Client: The target is an Lrp/AsnC family transcriptional regulator from a Candidatus Bathyarchaeota archaeon.

Target sequence: MTYGCVLINVSNGKVAQVLEKVKKIDGVIDAFECFGRFDIVVLIQTSDISELAMLTAEINSIDGVDKTETLVAS

Starting minibinder: SRVLRRFLKLVDRYLRKLGFSKKDRKEVKKIVRRVHRKSNSYEFAKEMKTILGALKWALRLYNAGQPFSPAAFIALLEKIWPD

Predicted structure:
């Protein structure tokens, strides 16, 4: 099991749309809005690193996602 | 504020369950106070939900034998809410 989080910056008032879409992705445990350097924090659990890579690619493809940063728990 | 004080007690409870040292619990609470100071009431309501969500998730990992280390958890919070 691979655990971690994905931190997301979104564009032009897209937070609600992106948040809704992210919550539906396999491997996403939950997601929350925040008001710091990032707009959304996504809590993730995947079976392995390959599925983590696919999950992050899927997030990056969502309309309104400007930047992501992934933190992996060891 | 009364809300902040009550939330800090809740945060401390989770951190104790996670086995955080007194020093590490102080570090997390320092960040929570900073988040409160920099937030309006609407924003802080959302931030409390986010922080609690992260704590509940960390506790789930801890109970599953794959804990998020205190240093890693603090680093995550600092990345989201830098000084």
């Amino acid at each position: 099991m691979t655990y971690g989080c994905v931190l997301i910056n979104v564009s032009n008032g897209k937070v609600a749309q992106v948040l809704e879409k992210v919550k539906k992705i396999d491997g996403v445990i939950d997601a929350f809005e925040c008001f710091g350097r990032f707009d959304i924090v996504v809590l993730i659990q995947t079976s392995d690193i390959s599925e983590l890579a696919m999950l992050t690619a899927e997030i990056n493809s969502i309309d309104g996602v400007d930047k992501t940063e992934t933190l992996v728990a060891s | 504020s009364r809300v902040l004080r009550r939330f800090l007690k809740l945060v401390d409870r989770y951190l104790r369950k996670l086995g955080f040292s007194k020093k590490d619990r102080k570090e997390v609470k320092k960040i929570v106070r900073r988040v409160h100071r920099k937030s309006n009431s609407y924003e802080f309501a959302k931030e409390m939900k986010t922080i609690l969500g992260a704590l509940k998730w960390a506790l789930r990992l801890y109970n599953a034998g794959q804990p998020f280390s205190p240093a890693a958890f603090i680093a995550l919070l600092e990345k989201i809410w830098p000084d």

Consultant: All structures and binding effects discussed here are computed predictions, not experimental findings.

Client: How does the binder variant K79L/W81Q fare against the starting design?

Consultant: It is predicted to fare worse. Binder K79 forms a salt bridge with target E69 and lies against L7 and L71, while binder W81 rests on target C34. The variant has no reliable pose. Losing either the charge or the large ring could be responsible.

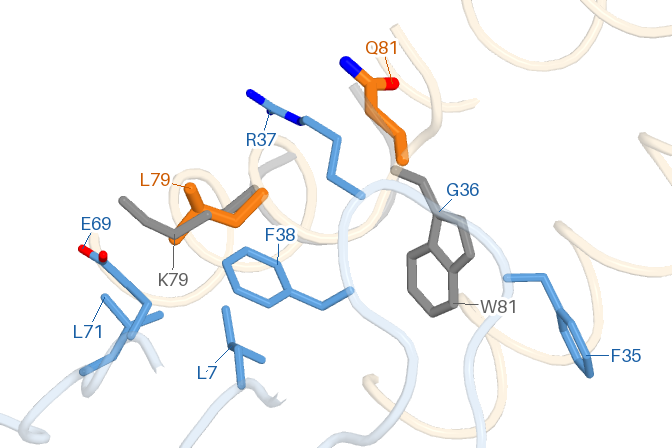
K79L/W81Q, with old side chains gray, new ones orange and target residues blue, including L7, F35, E69 and L71. Each close-up shows one of several predicted models, with close polar atoms joined by dashes; some don't hold up in repeat predictions, and the text doesn't count them.

Client: Is the interaction likely to be reinforced by K49E?

Consultant: No, likely left as is. Binder K49, in helix 3, leans on target F32, which glutamate only grazes. The salt bridge from binder K46 to target E33 also disappears, so neither contact seems decisive. The starting design remains the current lead.

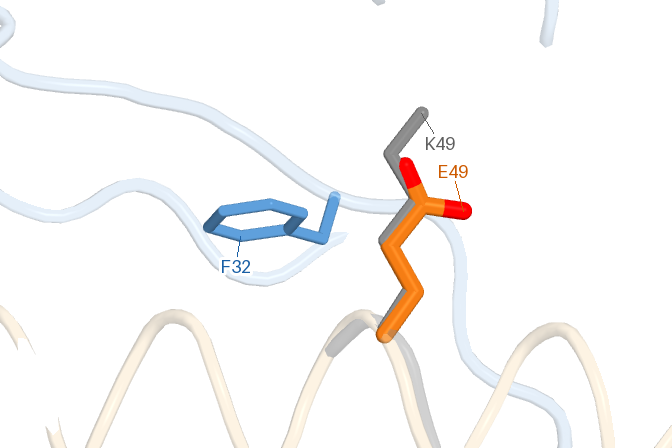
K49E beside target F32.

Client: Would swapping the current lead for W57H/R60M/W81H improve our hit?

Consultant: No, a large predicted setback. In helix 3, binder W57 covers target G4 and L43, and binder R60 brushes target I29. With no dependable placement for the variant, I can only infer that shrinking both tryptophans sacrifices useful nonpolar surface.

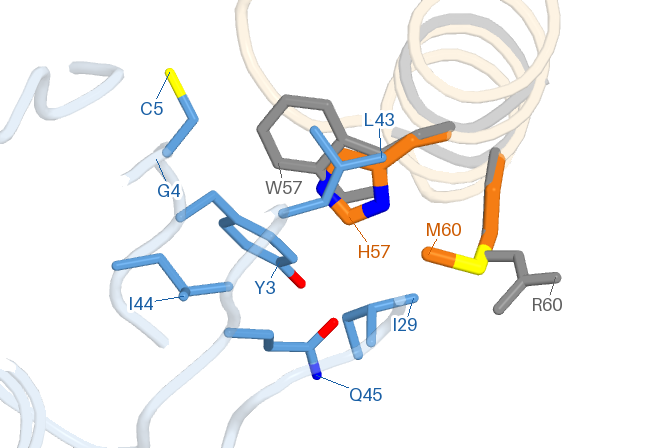
W57H/R60M laid onto the earlier design's pose, near target G4, I29 and L43.

Client: Does L76F/I80W confer improved recognition of the target?

Consultant: No, predicted recognition worsens sharply. In helix 4, binder L76 meets target C5, and binder I80 nestles among target L7, C34 and V41, with a backbone hydrogen bond to R37. Aromatic rings may be too bulky here, but the variant's pose is too uncertain to tell.

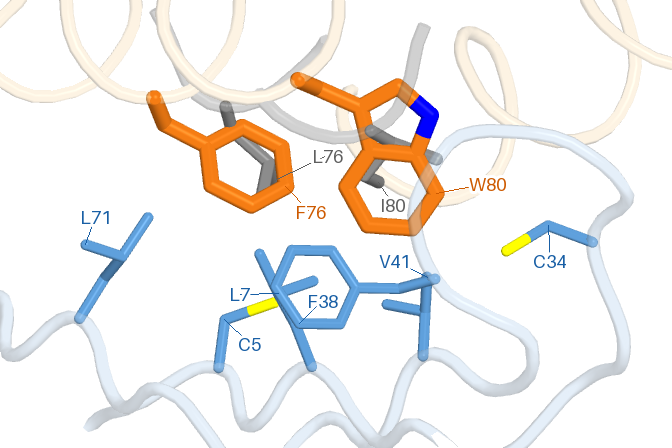
L76F/I80W among target C5, L7, C34 and V41.

Client: Does K49I make the binder stick better?

Consultant: No, it is expected to bind worse. A branched, nonpolar side chain replaces the flexible lysine beside target F32, and no convincing bound arrangement emerges. The contacts do not explain the decline.

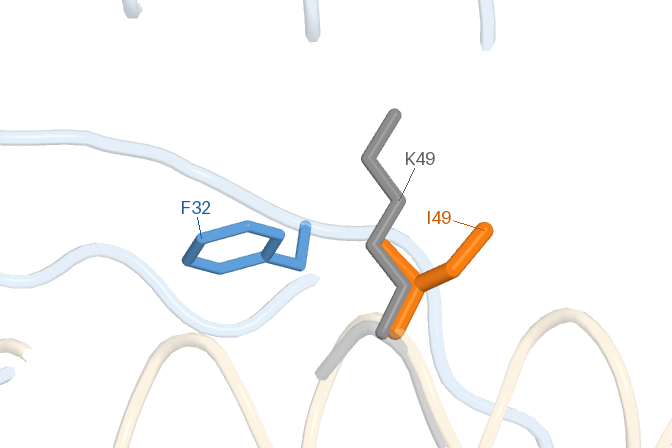
K49I next to target F32.

Client: How does K49Q compare with the current lead?

Consultant: It is predicted to fare about equally, so K49 stays. Like glutamate, glutamine only skims target F32. Alongside the isoleucine result, this suggests that the position tolerates flexible polar side chains regardless of charge.

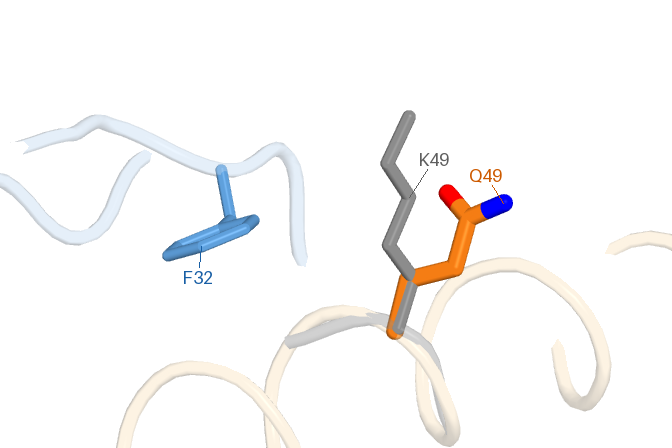
K49Q alongside target F32.

Client: Is A54M likely to reinforce the interaction?

Consultant: Yes, likely greatly reinforced, and this variant becomes the current lead. Binder position 54, in helix 3, makes only glancing contact with target L43 both before and after, so the contacts do not account for the gain. The longer methionine might fill spare room or support the binder's own fold.

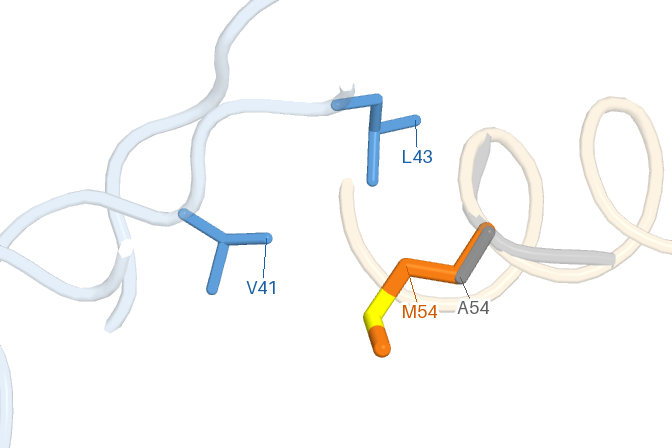
A54M near target V41 and L43.

Client: Would adding W57Y to the current lead improve our hit?

Consultant: Yes, a predicted improvement, and it is carried forward. Tryptophan sits against target G4 and L43. Tyrosine keeps L43, reaches target Y3 and hydrogen-bonds to the backbone of G4 and I44. A ring tipped with a hydroxyl plausibly suits strands that offer both nonpolar side chains and accessible backbone groups.

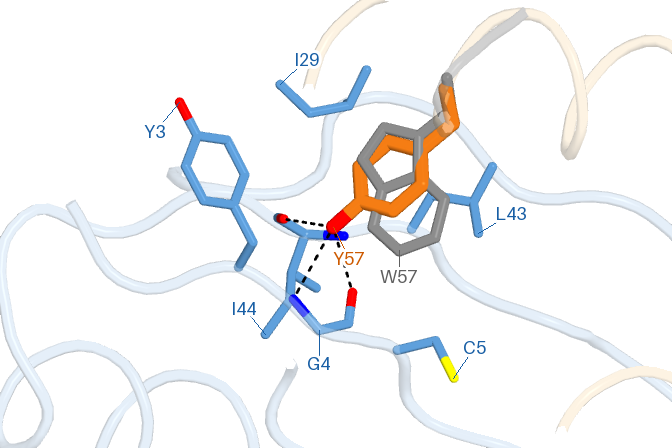
W57Y among target Y3, G4, L43 and I44.

Client: Does E47N/T50V improve recognition?

Consultant: Yes, modelled recognition improves, and both helix 3 substitutions join the current lead. Like glutamate, binder N47 touches target F35 and hydrogen-bonds to its backbone, though it drops the C34 contact. Binder V50 gives up threonine's hydrogen bond to the target E33 backbone, but extends its nonpolar contact from F32 to C34 and V41.

Elsewhere, binder Y42 now meets target F35, and binder W81 bonds to that residue's backbone. Binder K49 eases off target F32, and binder I80 off target C34 and V41. Neither substitution can be credited alone.

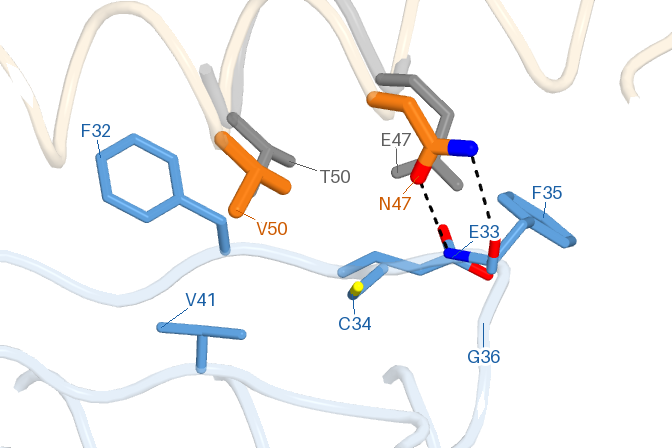
E47N/T50V beside target F32, E33, C34, F35 and V41.

Client: Does Y57D/I80L make the binder hold on better?

Consultant: No, predicted binding is far worse. Binder D57 loses tyrosine's hydrogen bonds and its contact with target Y3, and places a negative charge near target D30. Binder R60 also loses its contact with target I29 and a hydrogen bond to Q45. Binder L80 keeps target L7 and R37 while adding F38 and V41, so I suspect the aspartate more, although it is not isolated.

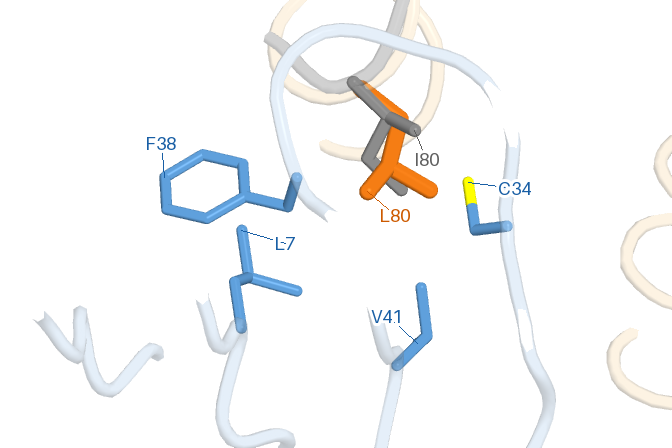
I80L among target L7, C34, F38 and V41.

Client: How does I80Y/W81V fare against the current lead?

Consultant: It fares far worse in the predictions. In the lead, binder I80 touches target L7, and binder W81, in the terminal loop, engages target C34 and the F35 backbone. The variant cannot be placed with confidence. Tyrosine may crowd its site, and valine has neither tryptophan's reach nor its side-chain hydrogen-bond donor.

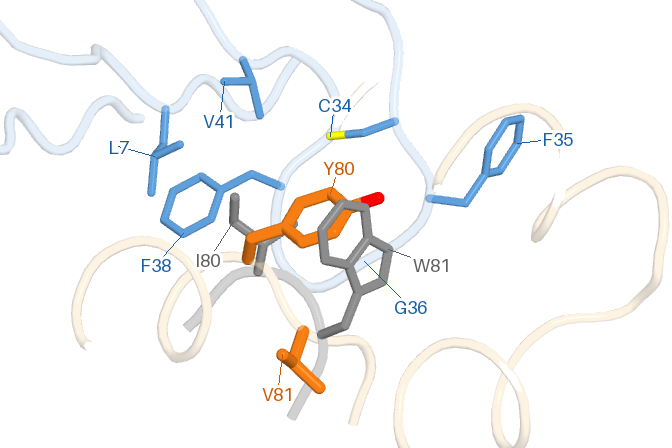
I80Y/W81V near target L7, C34, F35 and F38.

Client: Is the interaction likely to be strengthened by L76M/I80Q?

Consultant: No, likely severely undermined. Binder M76 keeps target C5 and trades L7 for L71 and A73. Binder Q80 also leaves target L7, meeting C34, G36, F38 and V41 and bonding to the F38 backbone. Farther away, binder Y57 loses target Y3, and binder R60 loses target I29 and Q45. The new contacts may not repay these losses or the cost of burying a polar amide.

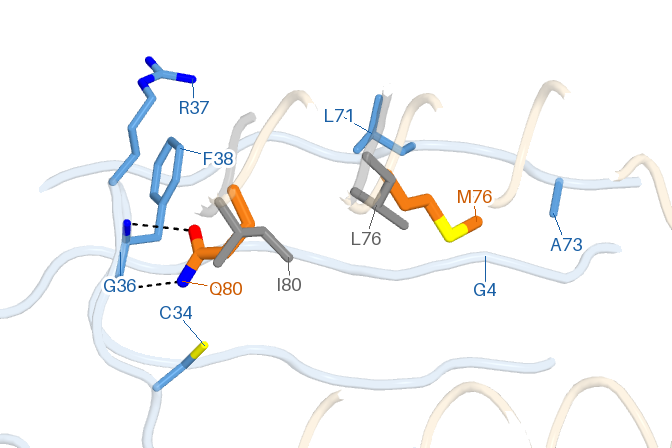
L76M/I80Q with target C34, G36, F38, L71 and A73.

Client: Would switching to E43W/K46N/R60D improve our hit?

Consultant: No, a predicted setback. In helix 3, binder W43 and N46 touch target F35 as their predecessors do, and N46 adds a hydrogen bond to the target E33 backbone. Binder D60, however, has no lasting contact, whereas arginine reaches target I29 and Q45. Binder W81 also slips off target C34. Losing arginine's reach is one plausible cause.

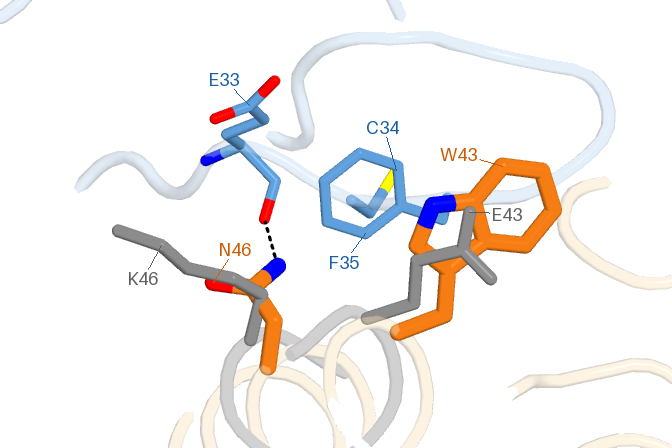
E43W/K46N beside target E33, C34 and F35.

Client: Does K49Y/Y57L/L76M confer better recognition?

Consultant: No, computed recognition worsens greatly. Binder Y49 settles against target F32, and binder M76 again exchanges target L7 for L71 and A73. Binder L57 touches target I29 and L43 but forfeits Y3 and the hydrogen bonds to G4 and I44. This fits a need for a large, hydrogen-bonding ring at 57, though the other substitutions may contribute.

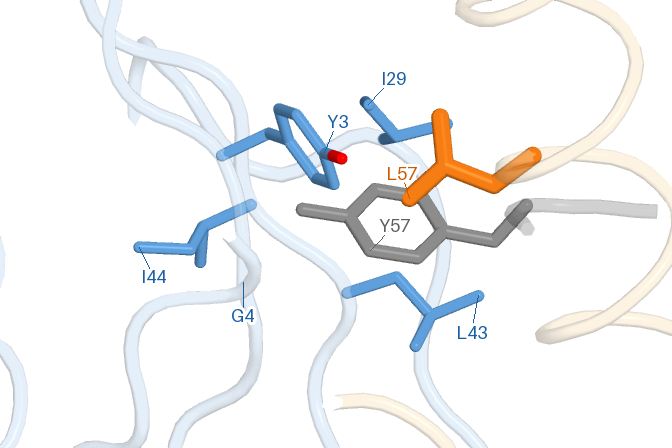
Y57L among target Y3, G4, I29, L43 and I44.

Client: Does N47I make the binder stick more tightly?

Consultant: No, it is predicted to weaken binding. Isoleucine still touches target F35 but cannot make asparagine's hydrogen bond to its backbone. Binder Y42 loses target F35, and the hydrogen bond from binder W81 shifts from target F35 to C34. A polar group at 47 appears to help position the binder along this target loop.

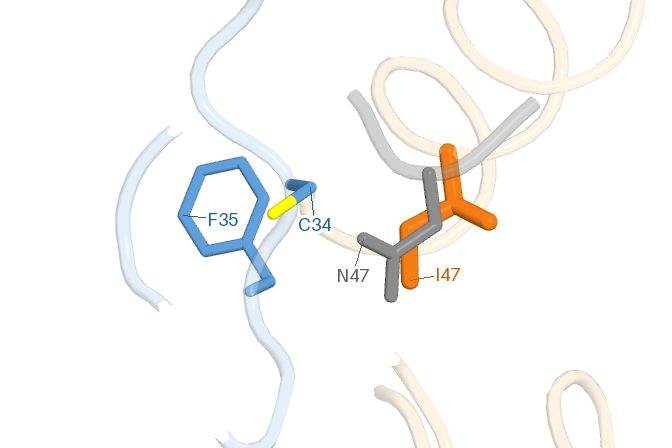
N47I next to target C34 and F35.

Client: How does Y42F fare beside the current lead?

Consultant: About equally in the predictions, so Y42 stays. Either ring at this helix 3 position rests against target F35, which suggests that the hydroxyl adds little.

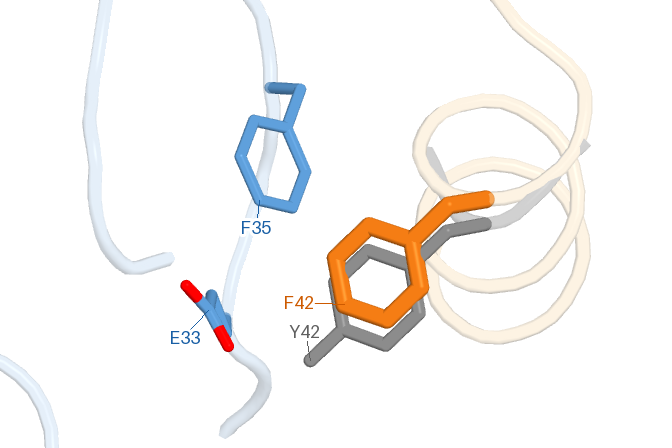
Y42F near target E33 and F35.

Client: Is Y57W/L61M/F68M likely to reinforce the interaction?

Consultant: Yes, likely reinforced, and it becomes the current lead. Binder W57 loses tyrosine's hydrogen bond to target G4, keeps the one to I44, and spreads across Y3, G4, C5, L43 and A73. Binder M61, in helix 3, adds target A73 to leucine's Y3 contact. In the following loop, binder M68 also reaches target A73, where F68 in the previous lead has no stable partner. Binder M54, R60 and Q66 gain contacts with target L43, Y3 and M1, respectively.

Since tyrosine outranks tryptophan in the earlier setting, the better ring may depend on its neighbors, with flexible methionines perhaps accommodating the larger one.

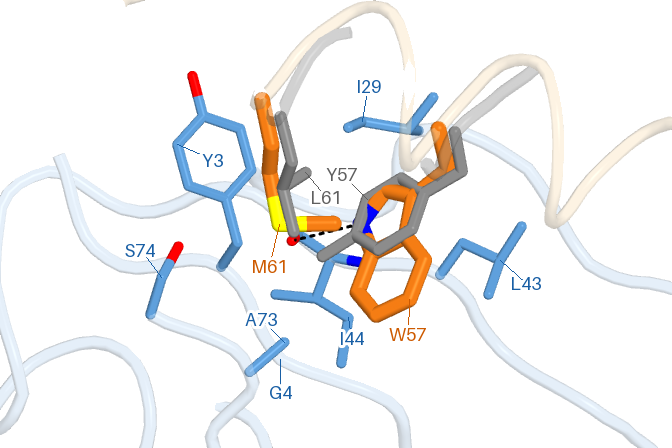
Y57W/L61M among target Y3, G4, L43, I44 and A73.

Client: Would swapping the current lead for V50A improve our hit?

Consultant: No, it is predicted to be a lateral change, and V50 stays. Alanine keeps target F32 but loses C34 and V41. Meanwhile, binder I80 picks up target V41 and binder L76 picks up target L7, which may compensate for the smaller side chain.

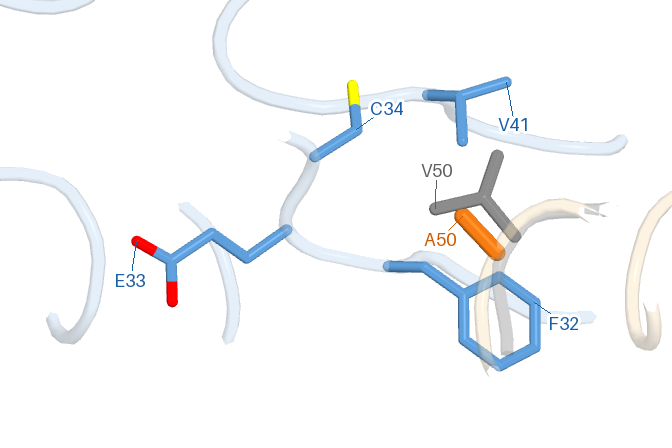
V50A beside target F32, C34 and V41.

Client: Which design ranks best overall?

Consultant: The one carrying E47N/T50V/A54M/L61M/F68M, with tryptophan at 57 as in the start. Its modelled interface is confident, and it is predicted to bind far better than the starting design.

Its sequence: SRVLRRFLKLVDRYLRKLGFSKKDRKEVKKIVRRVHRKSNSYEFAKNMKVILGMLKWALRMYNAGQPMSPAAFIALLEKIWPD

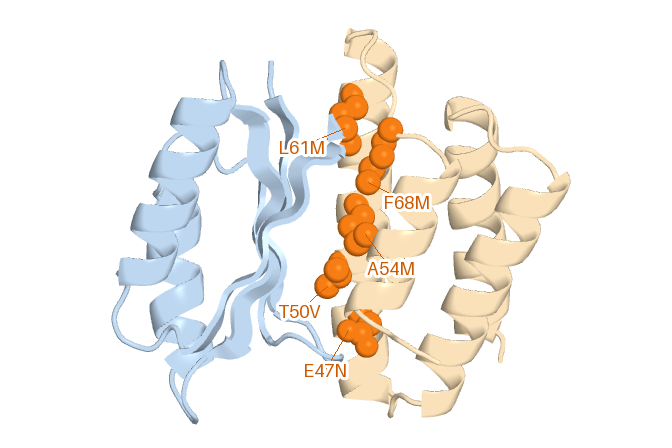
The whole final complex, with the target pale blue, the binder pale orange and side chains that differ from the start as orange spheres.

Client: What does this target want from a binder?

Consultant: The predictions favor nonpolar coverage of its strands, combined with hydrogen bonds to its backbone. On binder helix 3, that means methionine at 54 near target L43, the clearest single gain, and tryptophan or tyrosine at 57. Methionines at binder 61 and 68, near target A73, are favored together with W57. Binder 47 prefers a polar side chain that can bond to the target F35 backbone. There is latitude at binder 42 for tyrosine or phenylalanine, at 49 for flexible polar residues, and at 50 for valine or alanine.

The predictions also favor keeping binder R60 for its reach to target Q45, K79 opposite target E69, aliphatic L76 and I80 by target C5 and L7, and W81 at target C34, although that evidence comes from combined substitutions. They disfavor isoleucine at binder 47 or 49. With the same caution about combinations, they disfavor smaller or acidic residues at 57 and aromatic or polar ones at 80.